The target was an HPt domain-containing protein from Gammaproteobacteria.

Target sequence: MTENNAAAFDKNAFNTLLGSDDASSLSPLFDRALESLTQFVNADNFDYSQLEFDAHKLKTTCTQLGVKRLANVFLSLEHAAAQGDAARCDALIRMLKSEFAQIQDSLRRHSELLMREAKPSS

Starting nanobody, numbered sequentially along the chain: EVQLVESGGGVVQPGGSLRLSCAASGFTFSDYQMEWVRQAPGKGPEWVSSIFNDGYIVLYADSVKGRFTISRDNSKNTLYLQMNSLRPEDTALYYCARGPPMTRSPGGGSESYSSQGTLVTVSS

In silico complex, binder last:
Amino acid sequence: MTENNAAAFDKNAFNTLLGSDDASSLSPLFDRALESLTQFVNADNFDYSQLEFDAHKLKTTCTQLGVKRLANVFLSLEHAAAQGDAARCDALIRMLKSEFAQIQDSLRRHSELLMREAKPSS
Amino acid sequence: EVQLVESGGGVVQPGGSLRLSCAASGFTFSDYQMEWVRQAPGKGPEWVSSIFNDGYIVLYADSVKGRFTISRDNSKNTLYLQMNSLRPEDTALYYCARGPPMTRSPGGGSESYSSQGTLVTVSS
């Protein structure tokens, strides 16, 4: 069994992808990505006809945010949705909620850090 | 070149146990999610369980949760399914399948069931 604690959230992935350390540039993009992920995972209902498309987008979003384990769950969900396998999709959605809950505070804290670093001192 | 060879099936009474194995070759086993699928007589394929390449994330169909345990040994290129508390409705041909790769490959590769499977019969 592989330990994944260090890979749960890579806070430097977003900077590396964008080629920037500038908090003013990174903060709004990170916040929008996090909001998109949060809205999907916390949804009450899922439209199976859109599920493959949504999973594809959020896989990319998770990769950008540095949460590779969650990105892998979205990859599996995309595959299951393409096959029309509702039971697998339902199991994966439950796994998404559980995995997101474990990292949500770390992501939120990083978004707040970027926002704080972006603001001029008053 | 991708080969998946299942073994460990047989006839057991209800409440019994079996351990299935799937020996993999022809691909980098540790790059892929792996799955167990079963097909009961006269029925379509039914997903049973999945395990991610790192082994940390495992998933089960509701019908087998708590009774079956999926595992993998990446050093032996082998996937396992421990089946406990077997019921007559678990009677099926069981086969392993390669899931999507953990790489950036477009399309996620093909799901090939290039195997005969292993028959599990649970009867009183």

All structures and effects on binding described here were computational predictions, not measurements.

The first variant combined Gly55Ile and Glu111Asp, at binder positions that had no stable contact with the target. The pair was predicted to be highly detrimental to binding relative to the starting sequence. No reliable binding pose emerged. Glycine permits backbone shapes that isoleucine resists, but the contacts did not explain the loss, and neither substitution was kept.

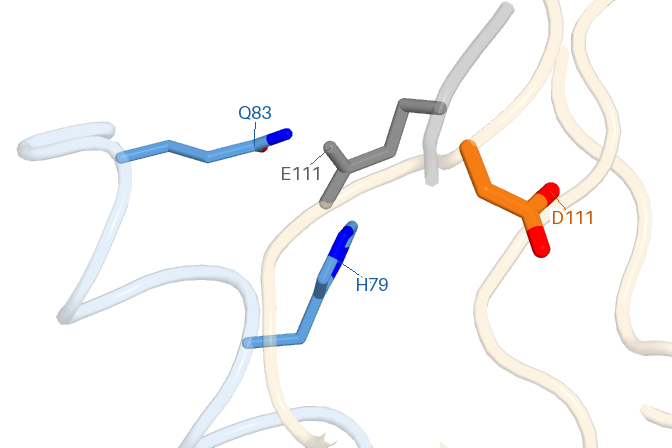
Glu111Asp, overlaid on the parent pose near target His79 and Gln83, with the old side chain gray, the new one orange and target residues blue. The close-ups each come from a single predicted structure, whose polar contacts are dashed; a bond that most other predictions lack is treated as absent in the text.

Tyr56Asn and Pro100Gln replaced a tyrosine lying against target Arg69 and a proline resting on target Leu75 and His79. For this variant, predicted affinity fell sharply relative to the parent sequence. The nanobody could not be placed with confidence. Exchanging two rings for polar amides may have removed useful packing, though their separate effects were unresolved.

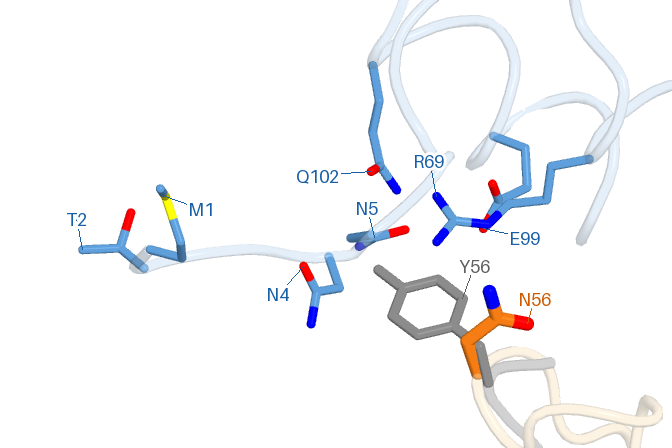
Tyr56Asn, with target residues including Arg69, Glu99 and Gln102.

Phe52Asn removed a ring that packed against target Asn72, Val73 and Ser76. It amounted to a major downgrade in modelled binding. No dependable pose remained, suggesting that a small polar side chain could not replace phenyl packing on this helix.

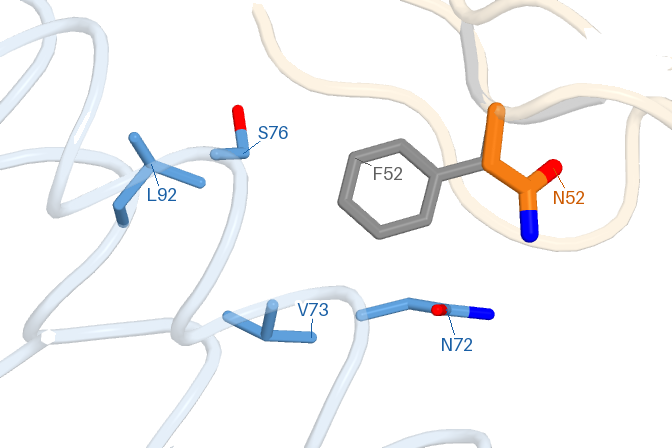
Phe52Asn, overlaid on the parent pose beside target Asn72, Val73, Ser76 and Leu92.

Phe52Tyr added a hydroxyl to the same ring, while the accompanying Asp54Ile replaced a residue linked to target Thr2 by a backbone hydrogen bond. Introducing both brought a steep decline in predicted binding, and the pose was again uncertain. The hydroxyl may have suited the ring's site poorly, but the isoleucine could also have been responsible.

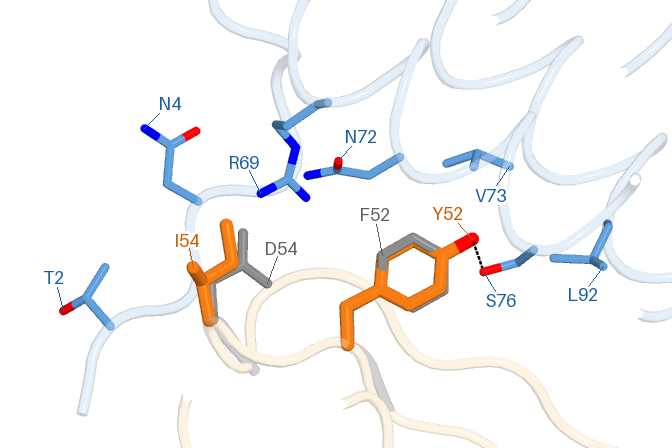
Phe52Tyr and Asp54Ile, with target residues including Thr2, Asn72, Val73 and Ser76.

Glu35Leu was paired with Arg104Asp. Binder Glu35 had formed a salt bridge with target Arg88, whereas binder Arg104 had no consistent partner. The pair was judged likely to benefit binding and became the parent sequence. Leu35 packed against target Arg88, Asp104 grazed target Lys68, and binder Tyr56 gained contact with target Asn4. Either nonpolar packing along the arginine or a more suitable charge near the lysine could have helped.

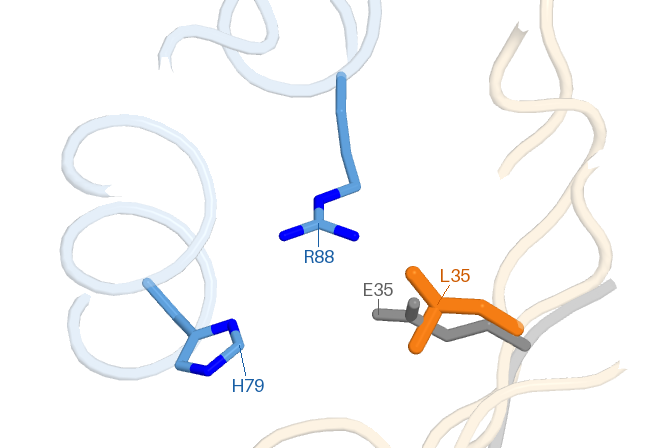
Glu35Leu beside target His79 and Arg88.

Thr103Val altered a residue that touched target Lys59, Asn72 and Leu75 and made both side-chain and backbone hydrogen bonds to Asn72. Predicted affinity rose, and the substitution was carried forward. Valine kept the backbone bond and packed against target Ala71, Asn72 and Leu75, while binder Tyr56 lost its contact with target Asn4. This partly nonpolar patch apparently favored a methyl group over a hydroxyl, even at the cost of a hydrogen bond.

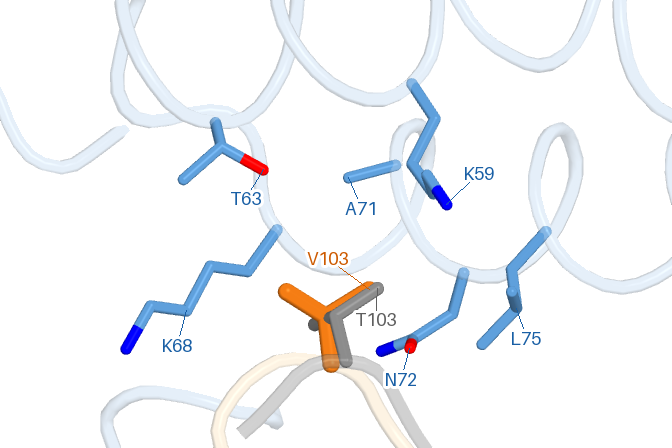
Thr103Val, with target residues including Lys59, Ala71, Asn72 and Leu75.

Phe52Tyr was next combined with Tyr56Arg. Binder Phe52 lay against target Asn72, Val73 and Ser76, and binder Tyr56 touched target Arg69 and hydrogen-bonded to target Gln102. The pair represented a severe downgrade in computed binding. The pose shifted: Tyr52 met target Met95 and hydrogen-bonded to target Glu99, Arg56 found no lasting partner, and binder Trp47, Ile57 and Leu59 lost some packing. The hydroxyl's need for a partner, or repulsion from target Arg69, may have driven the movement.

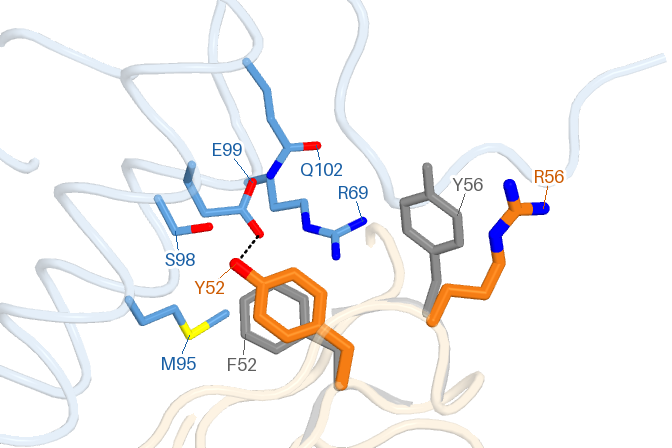
Phe52Tyr and Tyr56Arg near target Arg69, Met95, Glu99 and Gln102, with the parent overlaid on the variant's pose.

Gln33Glu placed a charge on a side chain that hydrogen-bonded to target Ser76. Introducing it improved predicted binding, and it joined the parent sequence. Glutamate preserved that bond and added a salt bridge to target Arg88, so the gain probably came from complementary charge with little change in shape.

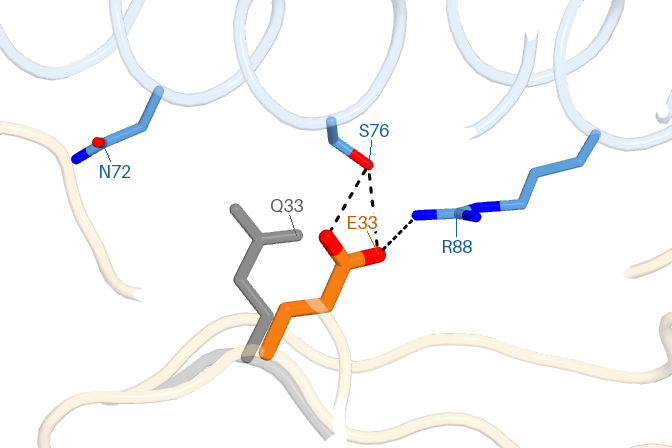
Gln33Glu with target Asn72, Ser76 and Arg88.

Leu59Trp enlarged a residue seated against target Ala91, Leu92 and Met95. It was expected to be strongly detrimental to binding. Tryptophan retained those contacts and reached target Ser76, but binder Phe52 lost contact with that serine, as did binder Tyr56 with target Arg69. The bulky indole probably disturbed neighboring packing.

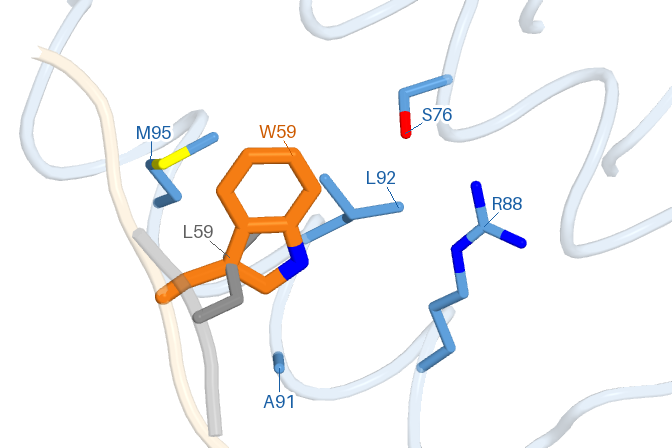
Leu59Trp among target Ser76, Arg88, Ala91, Leu92 and Met95.

Asp31Ser changed a binder residue with no persistent target contact. Predicted affinity stayed about level, and the parent sequence was retained. Serine likewise found no partner, consistent with a position outside the interface, although binder Tyr56 gained a hydrogen bond to target Arg69.

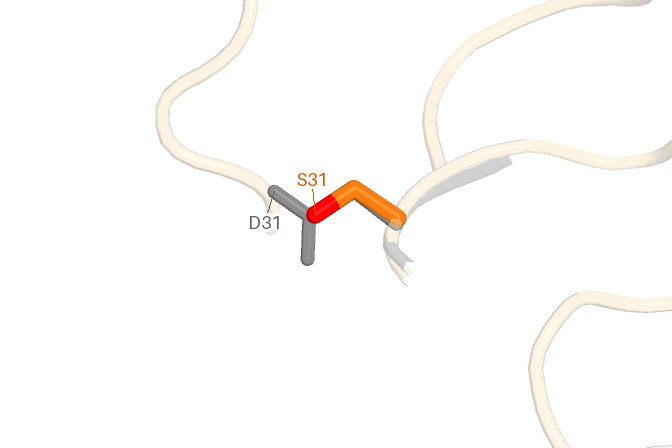
Asp31Ser, with no target residue near enough to be drawn.

Tyr56Asp and Met102His replaced residues that leaned on target Arg69 and Asn72, respectively. The pair was roughly neutral for modelled binding and was not kept. Asp56 formed a salt bridge with target Arg69, His102 brushed target Asn72 and Leu75, and binder Phe52 reached target Leu92. The new interactions may have offset lost packing.

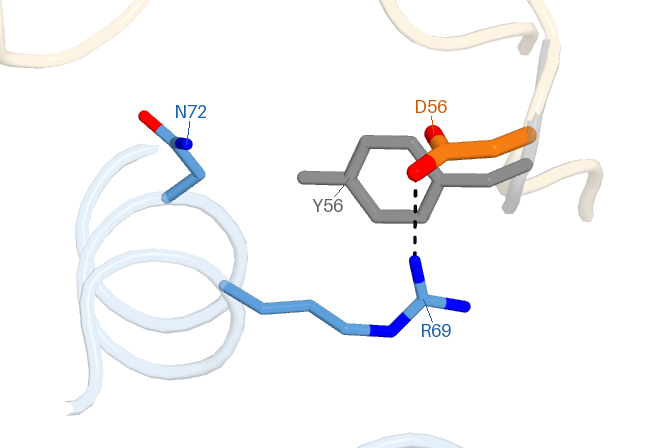
Tyr56Asp beside target Arg69 and Asn72.

Tyr56Glu alone replaced the ring lying against target Arg69. It produced no appreciable shift in predicted binding, so tyrosine stayed. Glutamate formed a salt bridge with that arginine, suggesting that charge pairing and aromatic packing served about equally well here.

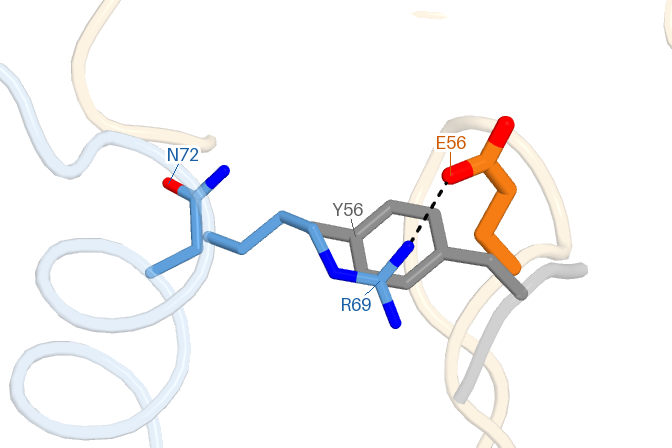
Tyr56Glu beside target Arg69 and Asn72.

Met102Lys exchanged the methionine on target Asn72 for a charged residue of similar length. It was predicted to be essentially neutral for binding and was not adopted. Lysine only skimmed target Asn72 and Leu75, while binder Phe52 gained contact with target Leu92. The methionine's packing therefore seemed dispensable.

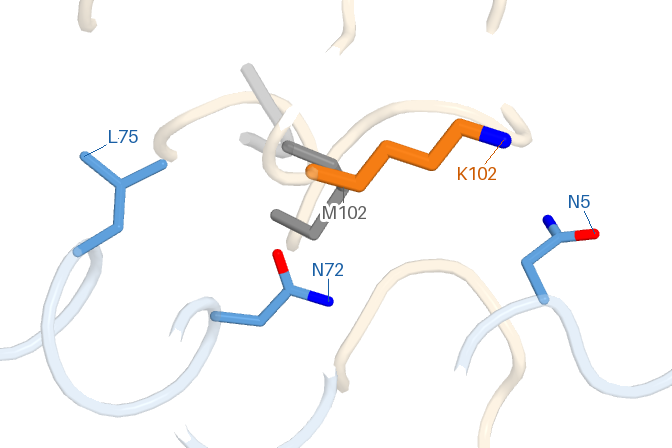
Met102Lys near target Asn5, Asn72 and Leu75.

Leu59Val shortened the side chain facing target Ala91, Leu92 and Met95. Computed affinity held roughly steady, leaving the parent sequence unchanged. Valine reached the same residues, so a smaller aliphatic group apparently sufficed.

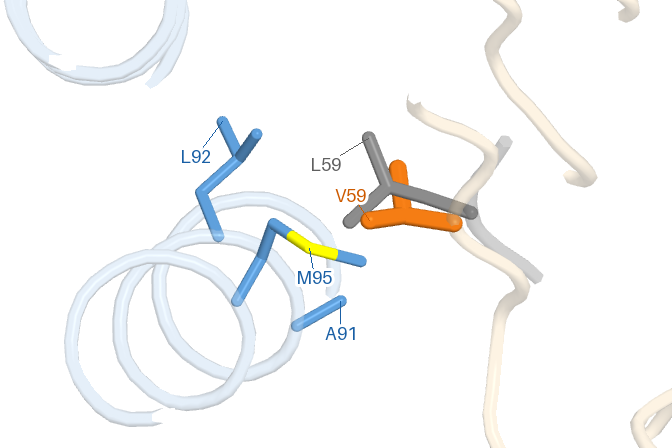
Leu59Val against target Ala91, Leu92 and Met95.

Glu33Ser removed the carboxylate that engaged target Ser76 and Arg88. It was a large downgrade in predicted binding. The nanobody adopted a different pose, with Ser33 against target Met95. Short and uncharged, serine probably could not maintain the polar interactions that helped orient the binder.

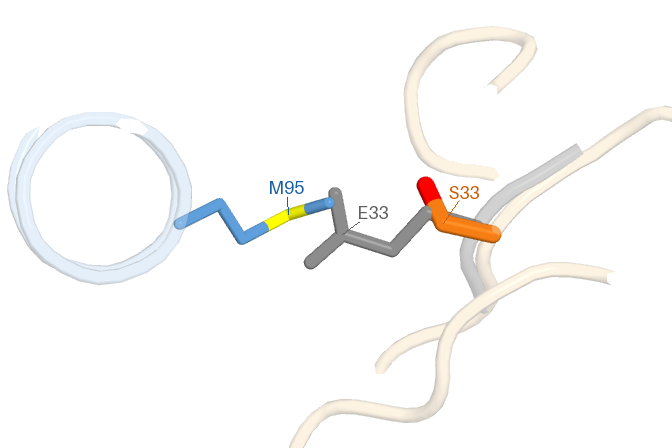
Glu33Ser near target Met95, with the parent overlaid on the variant's pose.

The best design carried Gln33Glu, Glu35Leu, Thr103Val and Arg104Asp. Its predicted binding was far better than that of the starting nanobody, and its interface was modelled with confidence.

Final sequence: EVQLVESGGGVVQPGGSLRLSCAASGFTFSDYEMLWVRQAPGKGPEWVSSIFNDGYIVLYADSVKGRFTISRDNSKNTLYLQMNSLRPEDTALYYCARGPPMVDSPGGGSESYSSQGTLVTVSS

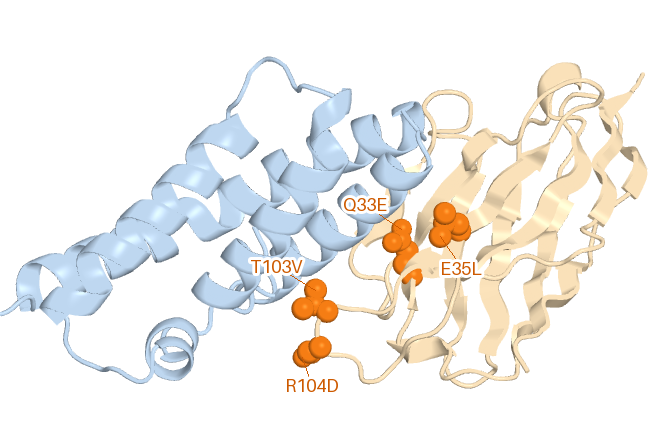
The final complex, with the target pale blue, the binder pale orange and side chains that differ from the start as orange spheres.

Overall, the predictions favored nonpolar side chains fitted to the target's helices: phenylalanine at binder position 52 against target Asn72, Val73 and Ser76, leucine or valine at 59 against target Ala91, Leu92 and Met95, and valine at 103 against target Ala71 and Leu75, with a backbone bond to target Asn72. Binder Trp47, Ile57 and Pro100 supplied further packing but were never varied alone.

They also favored acidic residues facing the target's positive charges, most clearly Glu33 opposite target Arg88. In the final model, binder Asp62 and Asp104 formed salt bridges with target Arg94 and Lys68, respectively, although the benefit of Asp104 was never separated from that of Leu35. Binder position 56 accepted tyrosine or an acid beside target Arg69, and positions 31 and 102 tolerated the changes tried. The predictions argued against serine at binder position 33, asparagine at 52 and tryptophan at 59. Tyrosine at 52 was also suspect, as were the other substitutions in poorly performing pairs, though none of these was assessed alone.